Q: The target is small nuclear ribonucleoprotein G: MSKAHPPKLKKFMDRKLSLKLNGGRHVQGILWMFNPFMNLVIDECVEMATSRQQNNIGMVVIQGNSLIMLETLEQV

The starting minibinder is: SPEEELREALRVVNRLAPLLSDEVVSKARRLINLQLSGEGIVPGAKSEEDAAASVSDLVLQKLRVEIAARQQ

In silico complex, binder last:
Amino acid sequence: MSKAHPPKLKKFMDRKLSLKLNGGRHVQGILWMFNPFMNLVIDECVEMATSRQQNNIGMVVIQGNSLIMLETLEQV
Amino acid sequence: SPEEELREALRVVNRLAPLLSDEVVSKARRLINLQLSGEGIVPGAKSEEDAAASVSDLVLQKLRVEIAARQQ
């Protein structure tokens, strides 16, 4: 029951997502797996420090409590 | 303990590797090893105990889904 209102994470599997996290942090990456508590595994994760400063993080786990907003970056 | 759960998940990955794609095995191993080392956590997800338990659960669920898909 996420406040970010992701309609259904299953259809976002293997798609590139943009995630806004607590503390004003933004990351992008590919959804590899999730569980019913909205814990996400993001592969090829890049932190968007600024529009010109991107930090490659790799694979990370994001807990659902830390997720504010989730959207797909891929067109239809 | 969190470390014991992660190491058990890794043993399961290694035992089931012949039934899985190389991509799934490689990513599962990488994720577990990152959690064991304490690296790769995005700052908004910094609870190490919760992250370790979540990683073990996420990996095992991924393996279960992949193997079930191949059982057909």
């Amino acid at each position: 029951m996420s406040k970010a209102h992701p309609p259904k994470l299953k259809k976002f599997m293997d798609r590139k997502l943009s995630l806004k996290l607590n503390g004003g942090r933004h990351v992008q990456g590919i959804l590899w797996m999730f569980n019913p508590f909205m814990n996400l595994v993001i592969d090829e994760c890049v932190e968007m420090a600024t529009s010109r400063q991107q930090n490659n993080i790799g694979m990370v786990v994001i807990q659902g409590n830390s997720l504010i907003m989730l959207e797909t970056l891929e067109q239809v | 303990s969190p470390e014991e759960e992660l190491r058990e998940a890794l043993r399961v990955v290694n035992r089931l590797a012949p039934l899985l794609s190389d991509e799934v095995v490689s990513k599962a191993r990488r994720l577990i090893n990152l959690q064991l080392s304490g690296e790769g956590i995005v700052p908004g997800a910094k609870s190490e105990e919760d992250a370790a338990a979540s990683v073990s659960d996420l990996v095992l669920q991924k393996l279960r889904v992949e193997i079930a898909a191949r059982q057909q």

A: All structures and binding changes described here are computed predictions, not measurements.

Q: Tell me if the binder mutations K27G/G44L compromise binding.

A: No, predicted binding is intact, and the template, the best design so far, stays unchanged. In helix 2, K27 lies against target W32 and M59 and forms a salt bridge with target D43. Glycine gives up nearly all of that, but binder R30 takes over the bridge, while L44 in the loop reaches target V61 and Q63. These gains may offset the loss.

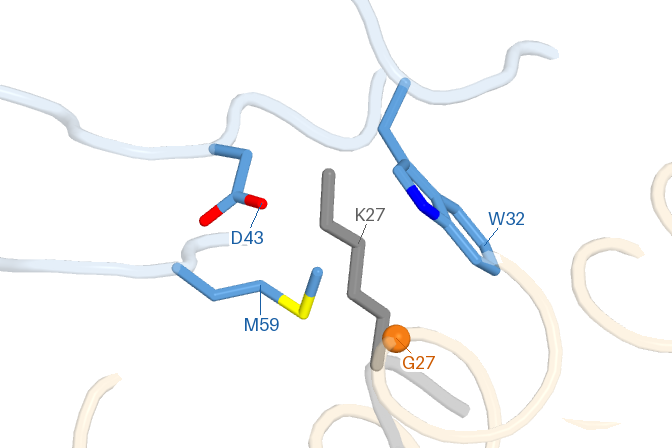
K27G beside target W32, D43 and M59, with the old side chain gray, the new one orange and target residues blue. In every panel, a dashed line is a polar contact in that particular model; the text goes by what most predictions agree on, which may be fewer bonds.

Q: What verdict would you give A45S/K62L?

A: Unfavourable; predicted binding goes down. In the template, loop residue A45 touches target Q63, and K62 in helix 3 rests on target W32 and M33. The variant cannot be placed reliably, and this step does not separate the two mutations.

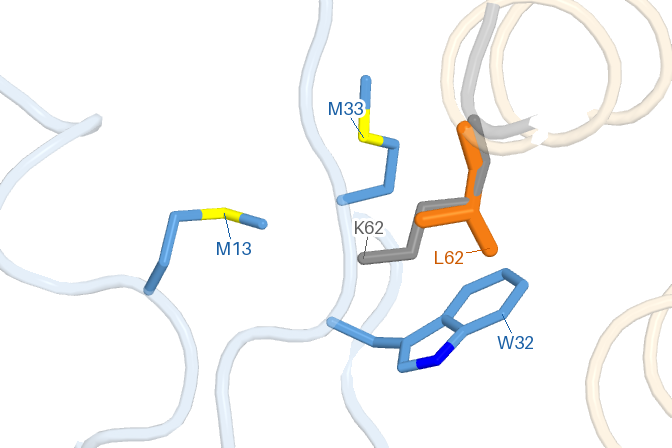
K62L laid onto the template's pose, near target M13, W32 and M33.

Q: Determine whether Q35W/V42I retains, exceeds or falls short of the template's binding.

A: It is predicted to retain it, and the template stands. Q35 only grazes target V61, and tryptophan finds no lasting partner. I42 loses the valine's contact with target I62, while binder A28 gains one with target W32.

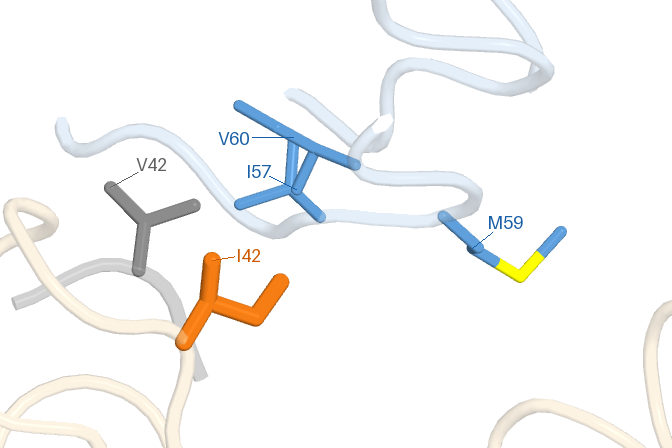
V42I with the old binder laid onto the new pose, near target I57, M59 and V60.

Q: Does L31E/A45L compromise binding?

A: Yes, predicted binding drops sharply, with no dependable pose. L31 in helix 2 sits on target V41 and M59. A carboxylate would plausibly be costly on that greasy patch, though A45L may contribute.

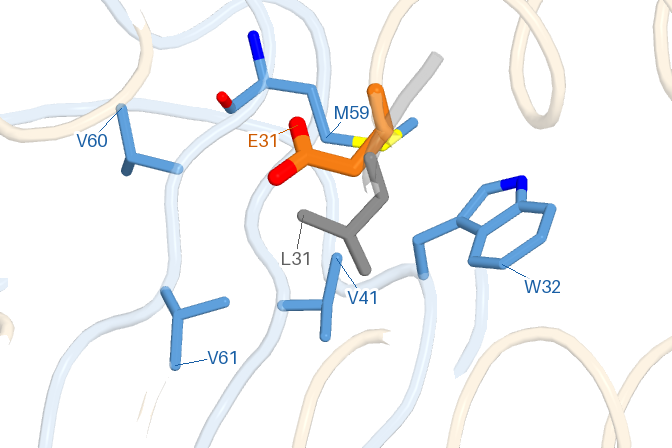
L31E among target W32, V41, M59, V60 and V61.

Q: What is your verdict on K27T/L58A?

A: Unfavourable; modelled binding falls. T27 still touches target W32 and M59, and binder R30 again picks up the bridge to target D43. In helix 3, L58 nestles among target M33, F34, N35, N39 and V41, which alanine hardly reaches. That lost packing is a likely cause, although it is not isolated.

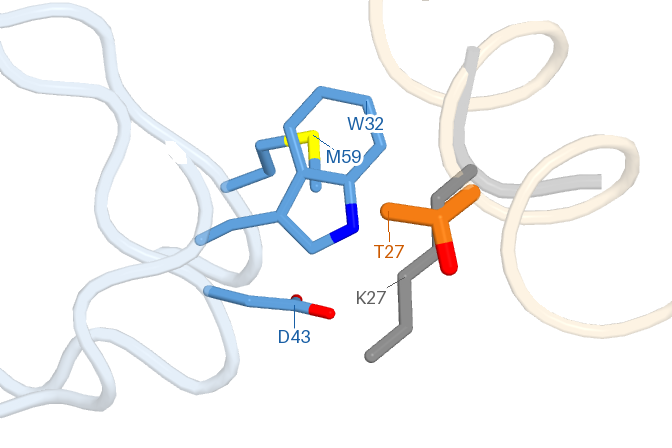
K27T beside target W32, D43 and M59.

Q: Does K27Y retain, exceed or fall short of the template's binding?

A: It falls far short in the prediction, and no reliable pose emerges. Lysine offers a flexible stalk to target W32 and M59 and a charge to target D43. Since glycine is tolerated alongside G44L, the ring's bulk may matter more than the missing charge.

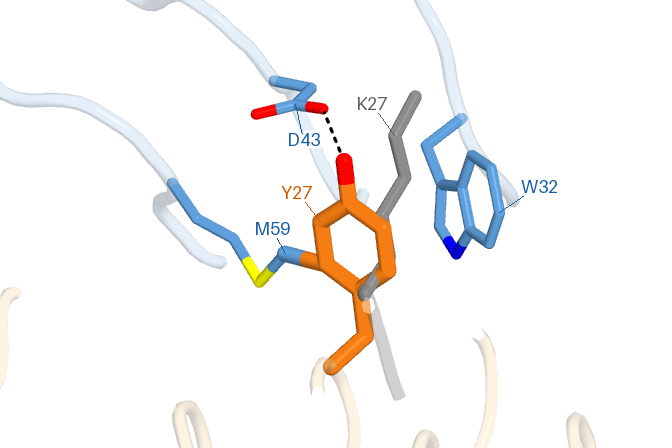
K27Y beside target W32, D43 and M59.

Q: Tell me if K62S compromises binding.

A: Yes, predicted binding is weaker, and the binder's placement becomes uncertain. Serine is probably too short to lie along target W32 and M33 as lysine does. With no second mutation involved, position 62 matters in its own right.

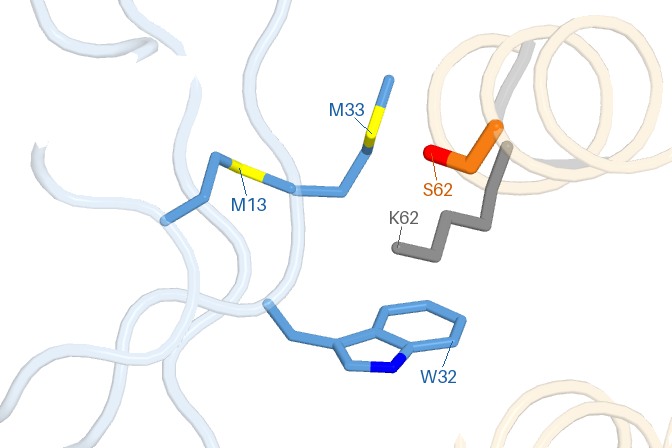
K62S laid onto the template's pose, near target M13, W32 and M33.

Q: How would you judge L31V/D57P?

A: Unfavourably; computed binding declines. V31 touches target W32 and M59 but no longer V41, and binder K27 stops packing against target D43. D57 only brushes target N35, yet proline could distort helix 3, so either mutation may be responsible.

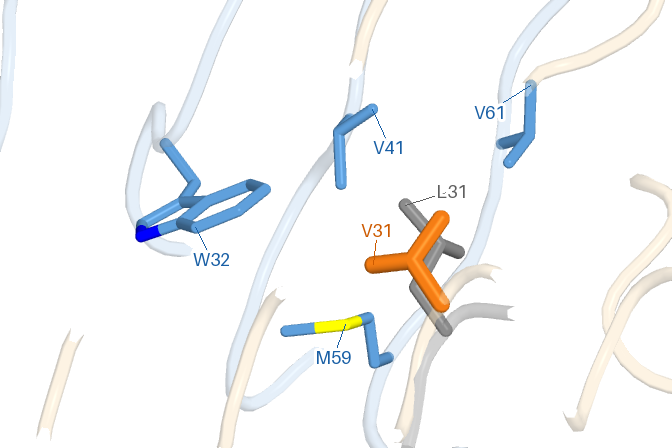
L31V among target W32, V41, M59 and V61.

Q: Where does L31Y/S47T stand against the template?

A: Far below it in predicted binding, without a trustworthy pose. Loop residue S47 has no stable contact to lose, so suspicion falls on putting a large, polar-tipped ring where leucine meets target V41 and M59.

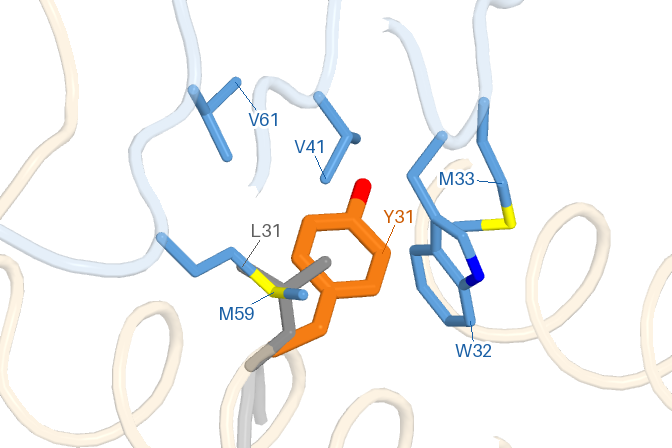
L31Y among target W32, M33, V41, M59 and V61.

Q: Does L34R/V65I compromise binding?

A: It doesn't; it strengthens predicted binding and becomes the template. In helix 2, L34 simply leans on target M59, whereas arginine hydrogen-bonds to the backbone of target I57 and M59. In helix 3, the longer I65 reaches target M33, which valine does not steadily touch. Either gain could explain the result.

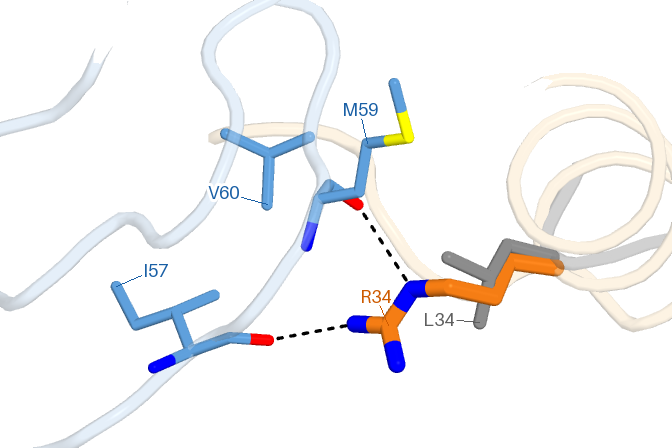
L34R beside target I57, M59 and V60.

Q: What verdict does G40I/L58W get?

A: Strongly unfavourable; predicted binding plunges. I40 in the loop settles on target V61, which glycine only skims. W58 also reaches target V61 but loses F34, and binder K27, V42 and P43 come away from target M59, I62 and R25, respectively. The added bulk may shift the binder out of its fit.

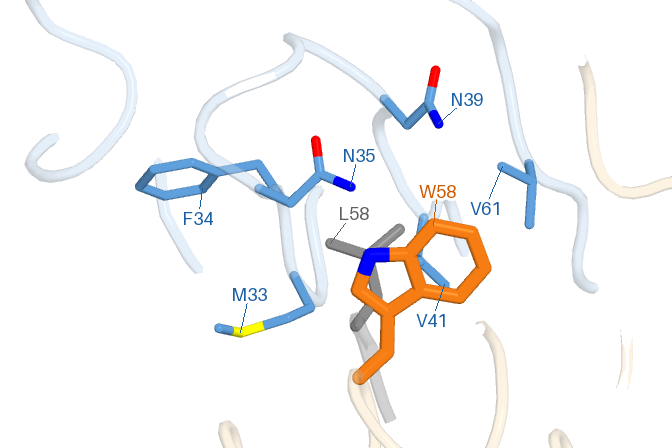
L58W among target M33, F34, N35, N39, V41 and V61.

Q: Determine whether V24T/L31F matches, exceeds or falls short of the template.

A: It falls short in modelled binding. Either residue at 24 only grazes target W32. F31 adds target W32 and V61 to leucine's partners, but binder V42 and P43 lose packing, and binder S54 loses its hydrogen bond to target N39. The ring may gain local contact at its neighbours' expense.

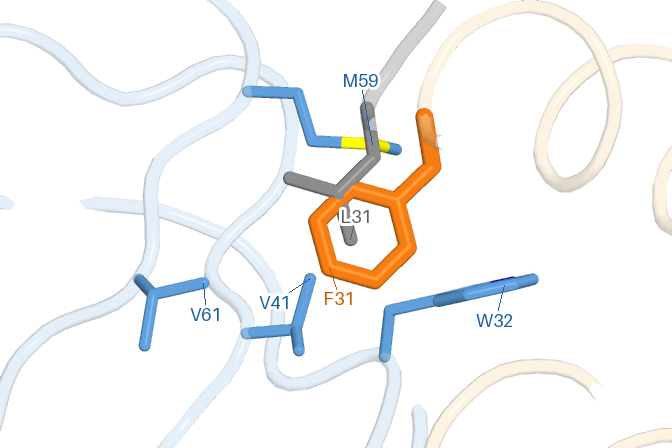
L31F among target W32, V41, M59 and V61.

Q: Tell me if K27S/A28F compromises binding.

A: Yes, severely, according to the prediction, which settles on no clear pose. Serine lacks lysine's reach and charge for target D43, and phenylalanine may crowd target W32, which A28 just brushes. Their shares cannot be separated.

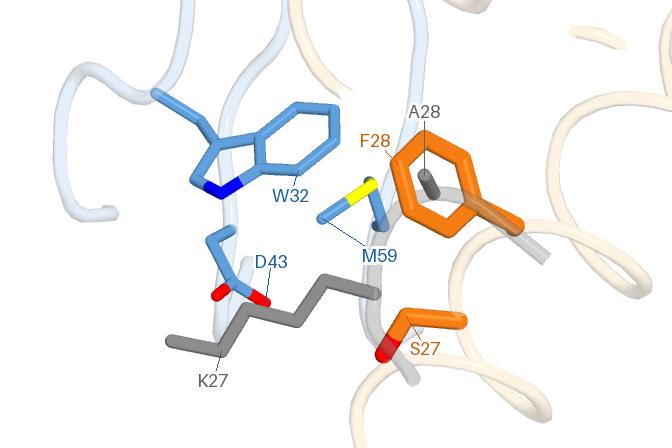
K27S/A28F beside target W32, D43 and M59.

Q: What is the verdict on L31Y/S54H?

A: Very unfavourable; expected binding drops steeply. Y31 spreads over target W32, V41, M59 and V61, but H54 loses serine's hydrogen bond to target N39. Binder R34 also lets go of target I57, and binder E66 approaches the like-charged target D14. A new salt bridge from binder K62 to that aspartate apparently cannot compensate.

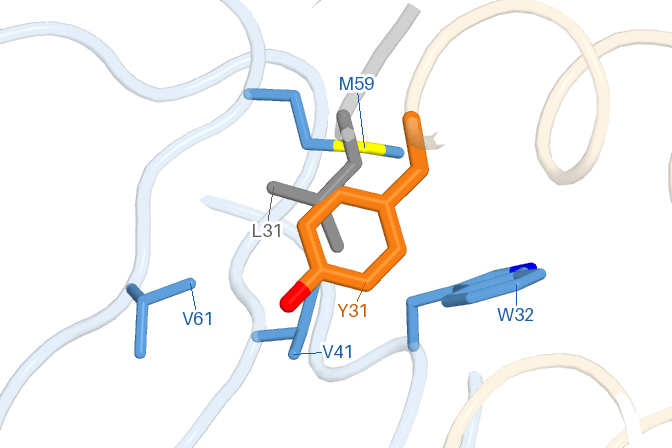
L31Y among target W32, V41, M59 and V61.

Q: Does R34K/L58V retain, exceed or fall short of the template's binding?

A: It retains it in the prediction, so the template is unchanged. K34 loses arginine's hydrogen bonds, while V58 still covers target M33, F34 and V41. New hydrogen bonds from binder I41 to target V61 and binder D50 to target Q63 may balance the losses.

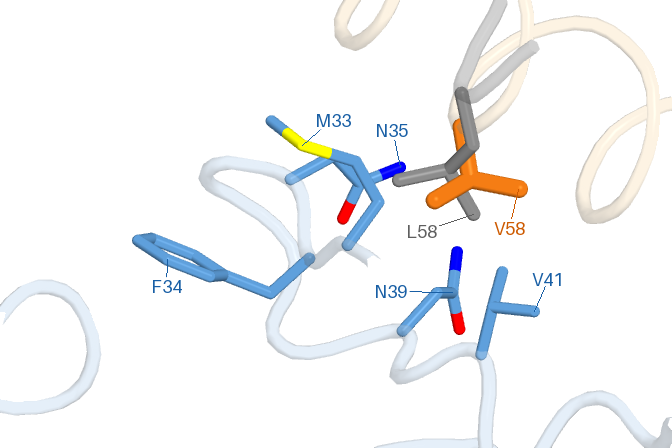
L58V among target M33, F34, N35, N39 and V41.

Q: Does S56V compromise binding?

A: No, predicted binding improves, and V56 joins the template. Neither residue at this helix 3 position steadily touches the target, though neighbouring D57 gains a hydrogen bond to target N35. The effect seems indirect, and the contacts do not show how it arises.

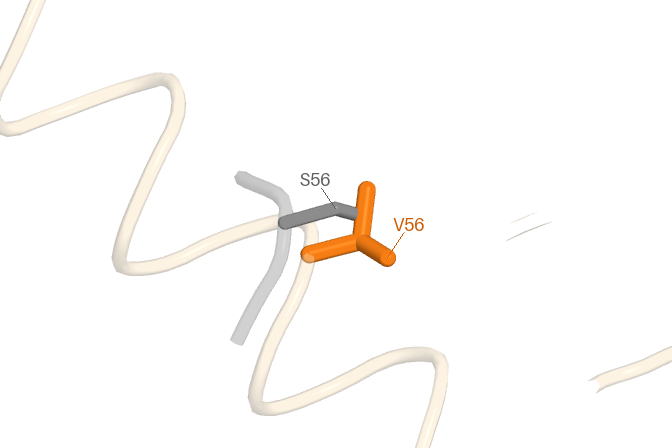
S56V, with no target residue close enough to draw.

Q: What verdict would you give P43I/L60G?

A: Favourable; predicted binding goes up, and both mutations enter the template. I43 keeps proline's contact with target I62 and backbone bond to target Q63, and adds packing against target L21. Binder I43 and I41 now both bond to the backbone of target V61. Unlike proline, isoleucine has a backbone NH, which plausibly helps the loop pair with this strand. Position 60 makes no lasting contact before or after, and its share is unknown.

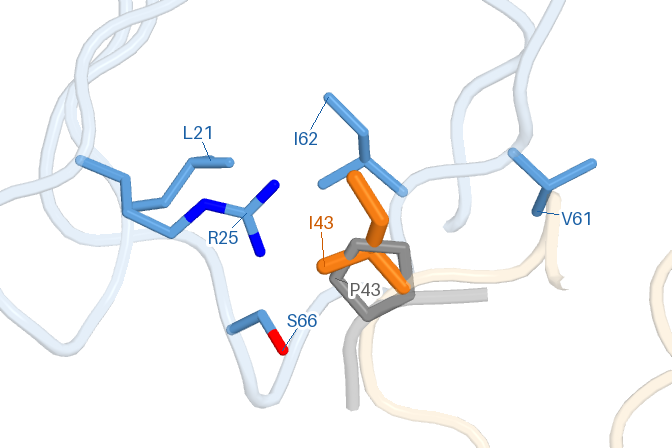
P43I among target L21, R25, V61, I62 and S66.

Q: How does L31M/A45N compare with the template?

A: It falls far short in computed binding. M31 trades target V61 for W32, and N45 loses alanine's backbone hydrogen bond to target Q63. Binder R34, G44 and D50 also lose bonds to target I57, N65 and Q63, respectively, suggesting a wider loosening.

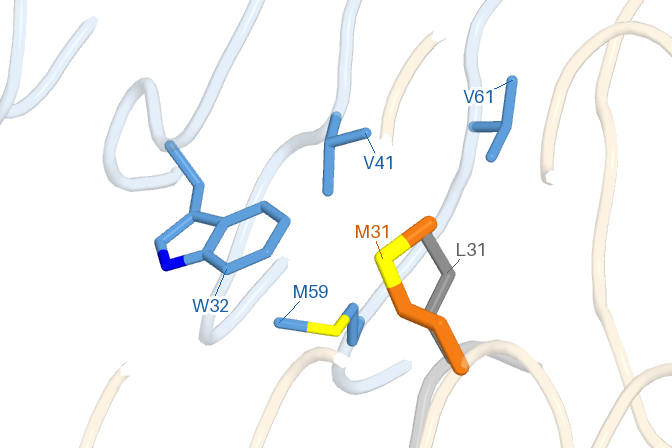
L31M among target W32, V41, M59 and V61.

Q: Tell me if G44N compromises binding.

A: Yes, predicted binding weakens. G44 hydrogen-bonds through its backbone to target N65, whereas asparagine only skims target R25, Q63 and S66, and binder I43 loses its backbone bond to target Q63. Leucine is tolerated here alongside K27G in the starting design, so any need for glycine's flexibility may be specific to the remodelled loop.

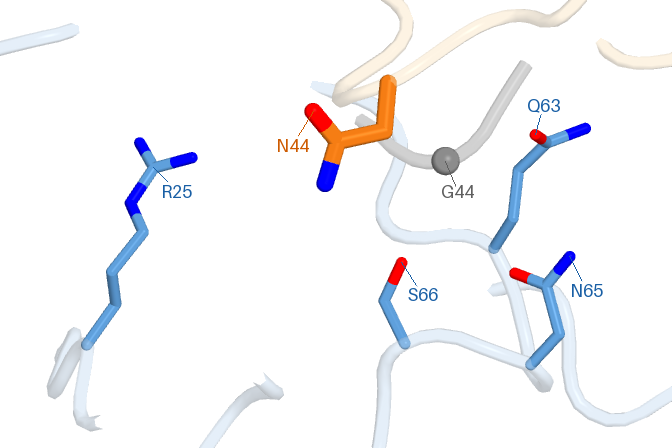
G44N near target R25, Q63, N65 and S66.

Q: Which design comes out best overall?

A: The one carrying L34R/P43I/S56V/L60G/V65I, which has a confidently modelled interface and is predicted to bind far better than the start: SPEEELREALRVVNRLAPLLSDEVVSKARRLINRQLSGEGIVIGAKSEEDAAASVVDLVGQKLRIEIAARQQ

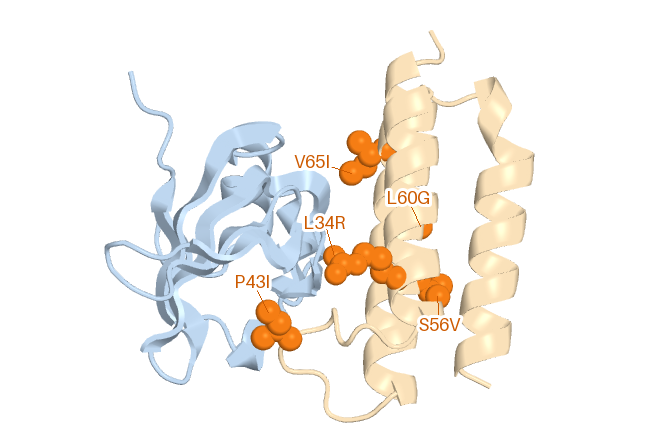
The final complex, with the target pale blue, the binder pale orange and side chains that differ from the start as orange spheres.

Q: What does this target want from a binder?

A: The predictions favor two helices covering target W32, M33, V41 and M59 with aliphatic or long, flexible side chains. On the binder, that means leucine at 31 and 58, lysine at 27 to pair with target D43, and lysine at 62 along target W32 and M33. Arginine at 34, bonding to the target's backbone, and isoleucine at 65, on target M33, are favored as a pair.

They also favor a loop that pairs backbone to backbone with target V61 and Q63, using isoleucine at 41 and 43 followed by small G44 and A45. Binder D50, S54 and D57 add hydrogen bonds to target Q63 and N35, and V56 seems to help indirectly.

They argue against aromatic rings at binder positions 27, 31 and 58, alanine at 58, serine at 62 and asparagine at 44. Every replacement of L31 fares worse, while valine at 58 is tolerated, though the evidence at both positions comes from paired mutations. Extra packing from a larger side chain is generally not favored when it displaces the contacts around it.